What makes a minibinder better against a Streptomyces sigma-70-like protein

The target is a sigma-70-like protein from Streptomyces, and the binder is a 65-residue minibinder.

Target: MSEPTLYDHDRAAYSREGLARLVLADHATEVADSAAGLVGTRNDVDTGLAGRVSQARQLIELAERTLNSAVVYEVERGSSWAQIAAYLGVSAEQARERHTPDVHAWNSAWTSAFEEPYRLDETGRKRMPQLPTAAYDPNWACTQLDRWAFLRHVGIDDRQAVSAGLVMVDTVDEPVPAENGS
Starting binder: MRVLAHHVMRVEKNIFMVIVKLFYDDGGIESGVDFIPVDEDADPDDPELAEELVRYVADWYEARR

Backbone model:
């Protein structure tokens, strides 16, 4: 009987829906940080000719990844392809065809992470596919993102703007305390 | 390439999980995770060891980019 690790316990507190939401939040912060890199000009990094075009293209790629993680999250929480497609401006069939690979990759990575979390491939690297990093260490991701949100005033005076809204694994009702010898 | 954030955590007796968030010169951002064999007495809070492991993982992701 294998012993659960602290890592296994920490991840078990989060529902799949909650982890998908956390991944979406993490990807959104990367868009924001990448975009912020284009704003300041005082001490611009020398990127060579056309380099700012490359930076802007990276921003587009990060935004697309964020859209993909938003779709995965909506599927996890029960949205239909018709509901998703309405916001994409396409048919339900088009949305499903476009994004089923994203949902499949998430499901495959989820299965792999539980069954063979530490097993390395023949090159000495961990198995593919992998979950997004926020799903591997959600406690650390929450700490980082709560700090990120607080420093950028996402929610006035809220130090848990990211972590407090995540769907957690259903907690059992707490027993009524018997401290007073009732 | 810059390391924007990192985390080193023991996840099994002989394994550290190493997370990096990388900012590339072209504006790209990538998050990476690796699982690295370590001695049972290795300390994930040792700053010299953590720096070594983070650099190793970061360099590996940059080389594959």
């Amino acid at each position: 009987m294998s012993e659960p690790t602290l890592y296994d316990h920490d991840r078990a507190a989060y529902s799949r829906e909650g982890l998908a939401r956390l991944v979406l939040a993490d990807h959104a912060t990367e868009v924001a940080d990448s975009a912020a890199g284009l704003v300041g000009t005082r001490n611009d990094v020398d990127t060579g000719l056309a380099g700012r075009v490359s930076q802007a293209r990276q921003l587009i790629e990060l935004a697309e990844r964020t859209l993909n993680s938003a779709v995965v999250y909506e599927v996890e929480r029960g949205s239909s392809w018709a509901q998703i497609a309405a916001y994409l401006g396409v048919s339900a069939e088009q949305a499903r065809e476009r994004h089923t690979p994203d949902v499949h990759a998430w499901n495959s990575a989820w299965t792999s992470a539980f069954e063979e979390p530490y097993r390395l491939d023949e090159t000495g690297r961990k198995r593919m596919p992998q979950l997004p990093t926020a799903a591997y260490d959600p406690n650390w991701a929450c700490t980082q993102l709560d700090r990120w949100a607080f420093l950028r005033h996402v929610g006035i005076d809220d130090r848990q703007a990211v972590s407090a809204g995540l769907v957690m694994v259903d907690t059992v009702d707490e027993p009524v305390p018997a401290e007073n010898g009732s | 390439m810059r390391v924007l954030a990192h985390h080193v955590m023991r996840v099994e007796k002989n394994i550290f999980m190493v997370i990096v968030k990388l900012f590339y010169d072209d504006g790209g951002i990538e998050s990476g995770v690796d699982f690295i064999p370590v001695d049972e007495d290795a300390d994930p809070d040792d700053p010299e060891l953590a720096e070594e492991l983070v650099r190793y993982v970061a360099d590996w992701y940059e080389a594959r980019r």

Nobody measured binding here: the structures and the effects described below all came out of a structure prediction model.

The first candidate put leucine in place of Val33, in the binder's third strand, and asparagine in place of Arg64, near the end of its helix. Think of the pair as a predicted upgrade to binding, and a plain one. Val33 had rested against the target's Thr133 and Tyr136. Leu33 kept both and also reached the target's Pro129, so the larger greasy side chain probably filled the site better. Position 64 had no lasting contact with the target before or after, but the two edits came together, so the credit can't be split with certainty. Both were carried forward.

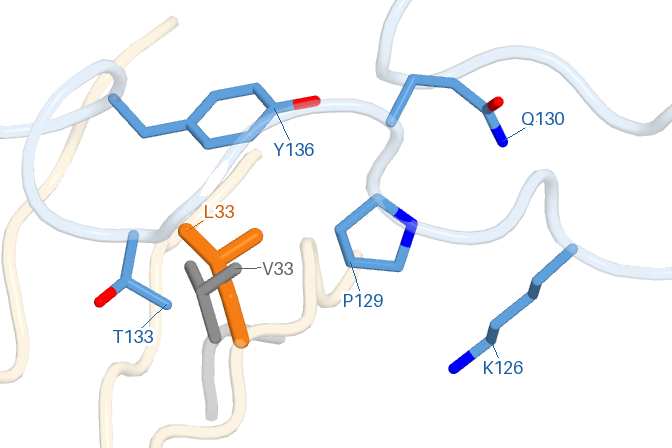
Close-up of leucine in place of Val33, with the target's Lys126, Pro129, Gln130, Thr133 and Tyr136; the old side chain is gray, the new one orange and the target's residues blue. Here and below, any dashes link polar atoms that lie close in one sampled model; only those that persist from model to model count as bonds in the text.

The next candidate had methionine in place of Lys21, in the binder's second strand. The effect of this edit on binding, judged against the working design, was a large predicted reduction. Lys21 had formed salt bridges with the target's Asp26 and Glu30. Met21 lay against the target's Trp140 instead, and nearby the binder's Asp26 lost its contact with the target's Gln58, while Ile29 let go of Glu30 and Ser34. The likely reason is charge: methionine has none to offer two acidic residues. The edit was dropped.

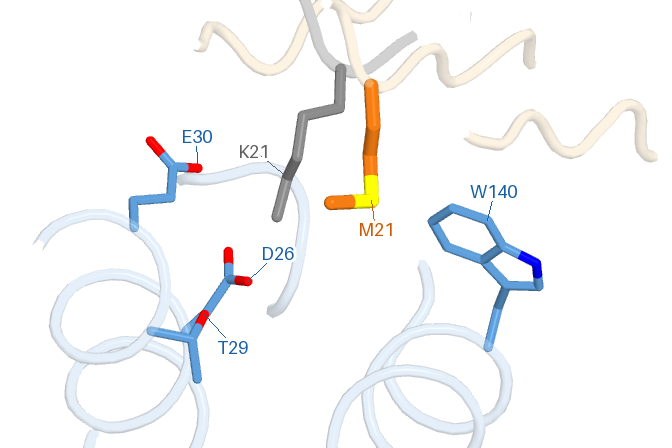
Close-up of methionine in place of Lys21, with the target's Asp26, Thr29, Glu30 and Trp140.

Another candidate combined serine in place of Lys21 with leucine in place of Arg65, the binder's last residue. With both introduced, binding to the target was predicted to weaken by a wide margin. Ser21 made no lasting contact, so the salt bridges to the target's Asp26 and Glu30 were gone, and Leu65 lost the hydrogen bond that Arg65 had made to Gln58. Pro37 gained a contact with the target's Tyr118, but Glu12 lost its own contact there. Both edits removed a positive charge, and the pair doesn't show how much each one cost, though the methionine result makes Lys21 a strong suspect. The working design stayed as it was.

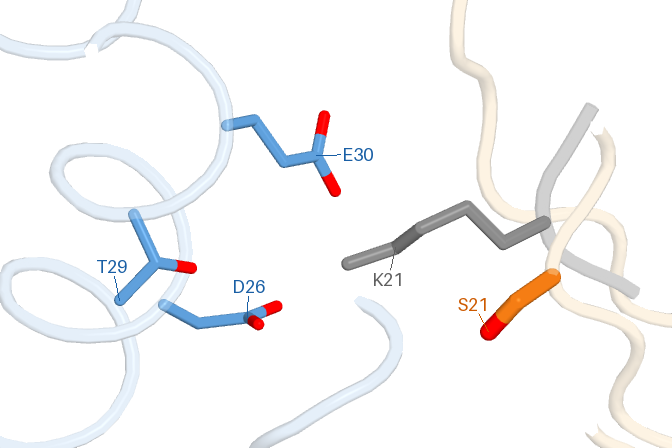
Close-up of serine in place of Lys21, with the target's Asp26, Thr29 and Glu30.

Then came alanine in place of Val11 and lysine in place of Glu12, neighbors in the binder's first strand. Think of this pair as a predicted downgrade to binding. Val11 had touched the target's Tyr7 and Tyr118, and the smaller Ala11 kept only Tyr7. Glu12 had also sat against Tyr118, whereas Lys12 turned up against the target's Thr5. Between them the two edits gave up both contacts with Tyr118, which may be what hurt, but which edit mattered more is unknown. Neither was kept.

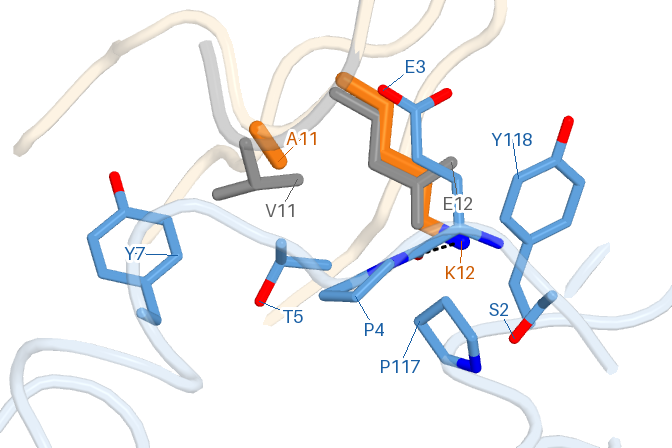
Close-up of lysine in place of Glu12 and alanine in place of Val11, with the target's Ser2, Glu3, Pro4, Thr5, Tyr7, Pro117 and Tyr118.

The following candidate placed glycine in place of Ser31, in the third strand. Judged against the working design, the predicted effect on binding was an improvement. That is a surprise on paper, because Ser31 had a hydrogen bond to the target's Glu30 and a contact with Thr133, and Gly31 kept only a light touch on Thr133. The one gain was nearby, where the backbone of the binder's Ile29 formed a hydrogen bond to the target's Arg65. That bond may have helped, but the contacts don't fully account for the result. Glycine was carried forward.

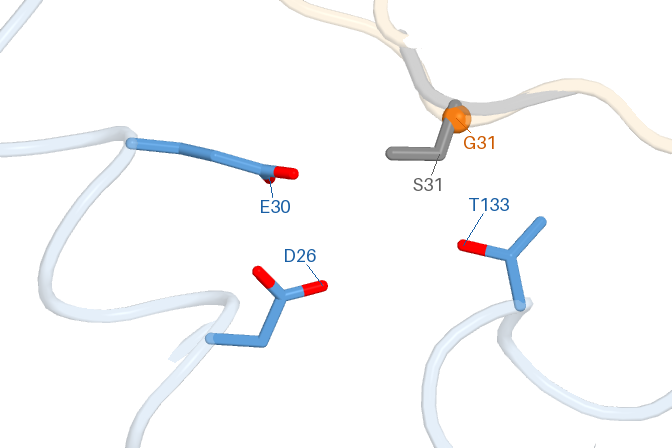
Close-up of glycine in place of Ser31, with the target's Asp26, Glu30 and Thr133.

Next was glutamine in place of Ala5, early in the first strand. With this edit introduced, binding to the target was predicted to stay about the same. Ala5 had rested on the target's Trp140, and so did Gln5. Around it, His7 gained a contact with the target's Asp137, while Met17 lost one there, Ile19 lost Trp140 and Leu33 lost Thr133. The longer polar side chain seems to have been tolerated rather than useful. The working design kept its alanine.

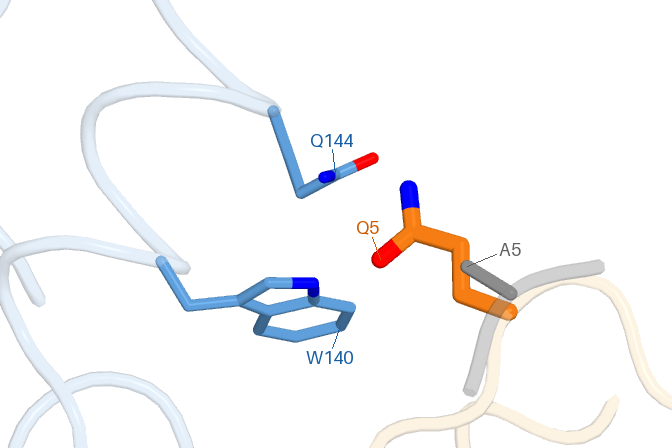
Close-up of glutamine in place of Ala5, with the target's Trp140 and Gln144.

A further candidate paired tryptophan in place of Met17, in the second strand, with lysine in place of Phe35, in the third. Think of the pair as a predicted downgrade to binding, and a large one. Met17 had lain against the target's Tyr7, Tyr136 and Asp137, and Phe35 against Tyr118 and Tyr136. With the edits in, the model could not place the binder reliably, so there are no new contacts to interpret. Swapping an aromatic side chain for a charged one among tyrosines is a plausible cause, but the bulk of Trp17 could equally be to blame. Neither edit was kept.

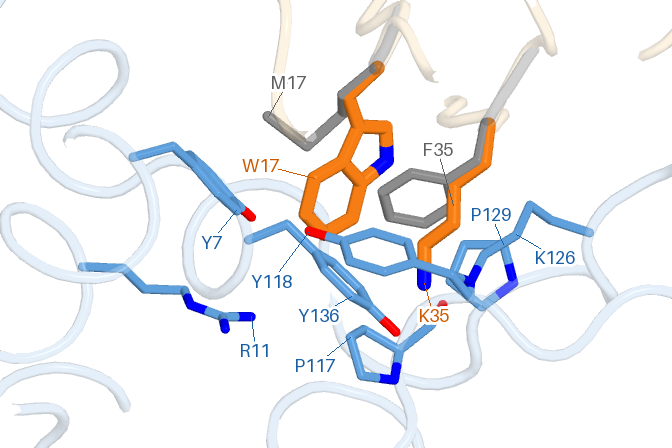
Close-up of tryptophan in place of Met17 and lysine in place of Phe35, laid onto the earlier design's pose, with the target's Tyr7, Arg11, Pro117, Tyr118, Lys126, Pro129 and Tyr136.

Position 21 came up again, with arginine in place of Lys21 alongside leucine in place of Glu12. The effect of the two on binding, judged against the working design, was a large predicted reduction. Arg21 kept the positive charge but paired with the target's Asp33 instead of Asp26 and Glu30. Leu12 only grazed Ser2, where Glu12 had sat against Tyr118. Farther off, Leu33 lost Pro129 and Trp60 lost the target's Met128. Positive charge alone apparently wasn't enough at 21 if it met a different partner, though the leucine may share the blame. The working design did not change.

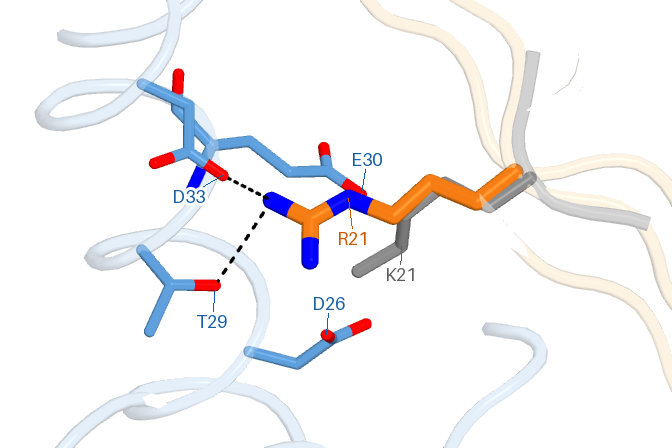
Close-up of arginine in place of Lys21, with the target's Asp26, Thr29, Glu30 and Asp33.

Another candidate carried asparagine in place of His7, in the first strand, and tyrosine in place of Phe23, at the far end of the second. With both introduced, binding to the target was predicted to improve. Asn7 did what His7 had done, with a hydrogen bond to the target's Asp137 and a contact with Trp140. Phe23 had lightly touched Asp33 and Ser34, and Tyr23 touched those and Gly37 as well, still lightly. A smaller polar residue evidently could fill the role at 7, but these contacts hardly changed, so they don't explain the gain or say which edit earned it. Both were carried forward.

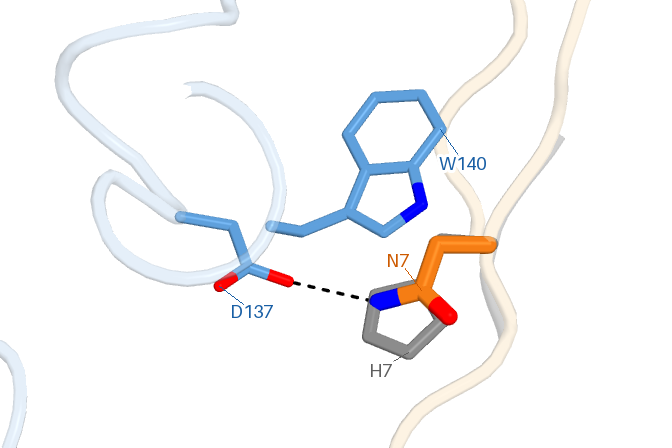
Close-up of asparagine in place of His7, with the target's Asp137 and Trp140.

Position 5 was then revisited with serine in place of Ala5. Think of it as a neutral edit for binding, as far as the prediction goes. Ser5 gave up Ala5's contact with the target's Trp140 for a faint one with Gln144. Ile19 also lost Trp140, while Trp60 gained the target's Lys126. Like glutamine before it, this small polar residue made little difference, which suggests that position 5 carries little of the binding. Alanine stayed.

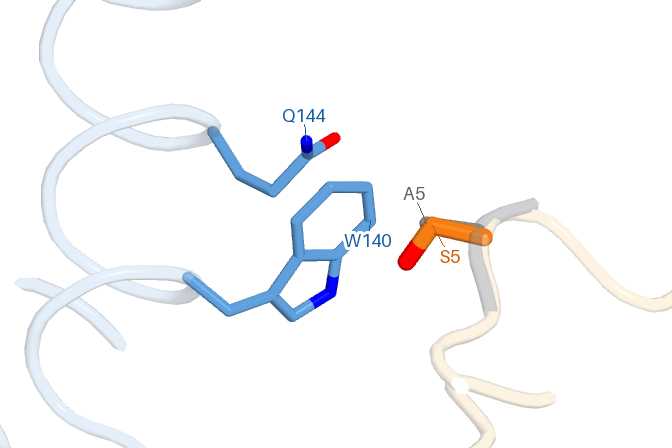
Close-up of serine in place of Ala5, with the target's Trp140 and Gln144.

Phenylalanine in place of Tyr24, in the second strand, was the next edit. Its predicted effect on binding, judged against the working design, was neutral. Neither Tyr24 nor Phe24 made a lasting contact with the target, so losing one hydroxyl there would be expected to matter little. The tyrosine stayed.

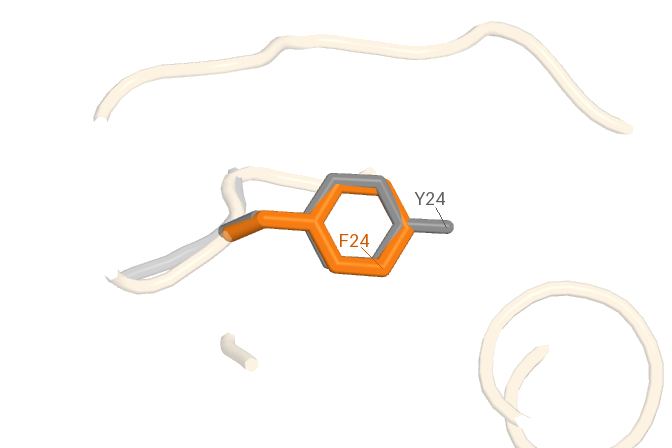
Close-up of phenylalanine in place of Tyr24, where no target residue is close enough to be drawn.

The candidate after that had tyrosine in place of Ile19, in the middle of the second strand. With this edit introduced, binding to the target was predicted to weaken greatly. Ile19 had rested against the target's Thr133 and Trp140. With Tyr19 the model gave no placement worth trusting, so its contacts can't be read. The larger, more polar side chain may simply not have suited the space isoleucine filled. Isoleucine stayed.

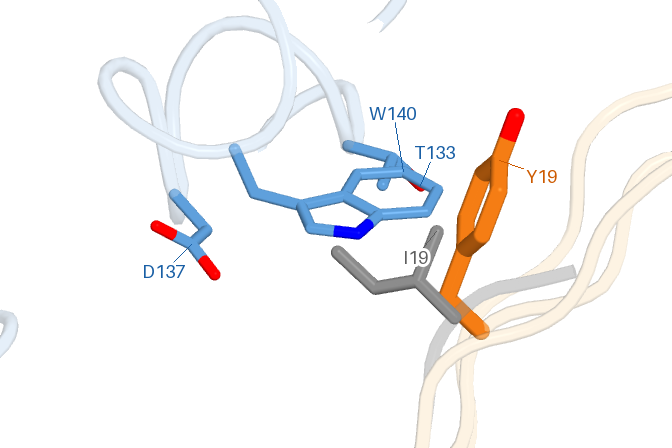
Close-up of tyrosine in place of Ile19, with the target's Thr133, Asp137 and Trp140.

Next, glutamate in place of Asp26, in the binder's loop between the second and third strands. Think of this edit as a predicted downgrade to binding. The binder's Asp26 had sat firmly against the target's Gln58, while Glu26 spread itself thinly over Ser54, Gln55 and Gln58. Arg65 lost its hydrogen bond to Gln58, and Asp34 lost its contact with Lys126. The charge was the same, so the extra length is the likely problem. Aspartate stayed.

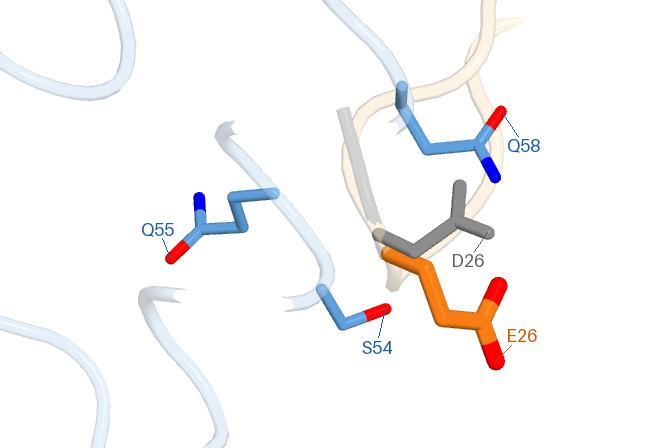
Close-up of glutamate in place of Asp26, with the target's Ser54, Gln55 and Gln58.

Another pair put glycine in place of Asp25, in the same loop, and alanine in place of Ile29, in the third strand. Judged against the working design, their predicted effect on binding was a large reduction. Ile29 had covered the target's Glu30, Asp33 and Ser34. Ala29 kept Glu30 and the backbone hydrogen bond to Arg65, and picked up Leu62, but lost Asp33 and Ser34. Lys21 also lost its salt bridge with Glu30 and leaned on Trp140. Less greasy surface at 29 probably contributed, but the glycine, at a position with no lasting target contact, can't be ruled out. Neither edit was kept.

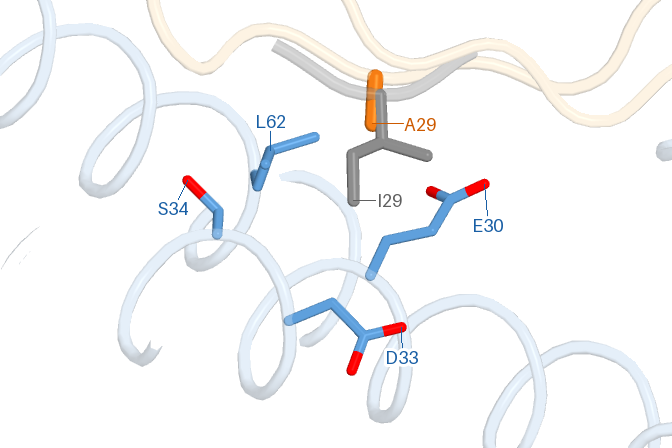
Close-up of alanine in place of Ile29, with the target's Glu30, Asp33, Ser34 and Leu62.

One more candidate set leucine in place of Glu12 and glutamate in place of Asp34, in the third strand. With both introduced, binding to the target was predicted to weaken by a large margin. Leu12 lay against the target's Pro117 rather than Tyr118. Asp34 had held a salt bridge with Lys126, but Glu34 only skimmed Arg125. His6 gained a backbone hydrogen bond to Trp140, and Trp60 swapped Met128 for Arg125. The lost salt bridge is a reasonable suspect, though the pair doesn't separate the two edits. The working design stood.

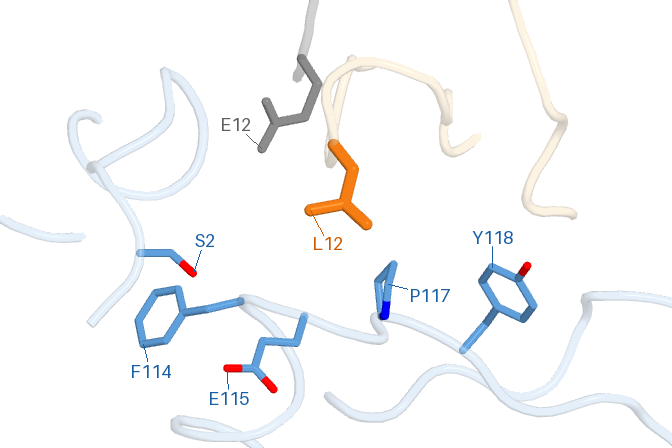
Close-up of leucine in place of Glu12, with the target's Ser2, Phe114, Glu115, Pro117 and Tyr118.

That leaves the best design overall as the one with Asn7, Tyr23, Gly31, Leu33 and Asn64, predicted to bind far better than the start.

Final binder: MRVLAHNVMRVEKNIFMVIVKLYYDDGGIEGGLDFIPVDEDADPDDPELAEELVRYVADWYEANR

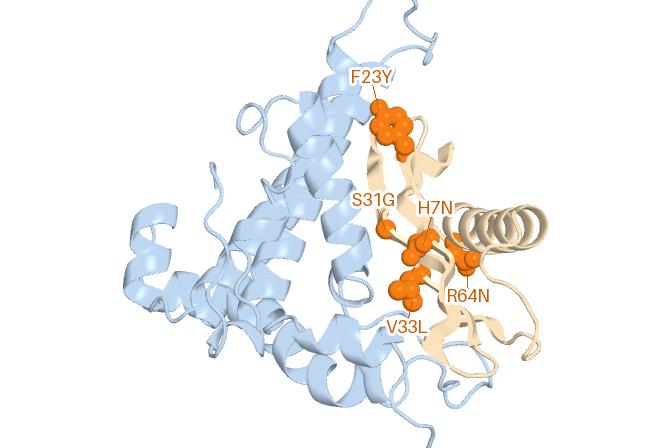
The whole final complex, with the target pale blue, the binder pale orange and the side chains that differ from the start shown as orange spheres.

So what does this target want from a binder? The predictions favor a lysine at 21, facing the target's Asp26 and Glu30: methionine alone did badly, and serine and arginine did badly in pairs. They favor isoleucine at 19, against Thr133 and Trp140, and aspartate rather than the longer glutamate at 26, by Gln58. A greasy residue at 33 looks worthwhile, with leucine ahead of valine, and glycine at 31 was preferred to serine even at the cost of a hydrogen bond.

Other lessons are softer because the edits came in pairs. It looks wise to keep Met17 and Phe35 near the target's tyrosines, Ile29 by Asp33 and Ser34, Val11 and Glu12 by Tyr118, Asp34 by Lys126, and Arg65 by Gln58. Asparagine at 7 kept the hydrogen bond to Asp137 in a design that improved. Positions 5 and 24 tolerated the changes tried, so they are freer places to adjust other properties. What to avoid, on these predictions, is removing or redirecting the charge at 21, or putting a bulkier, more polar side chain at 19.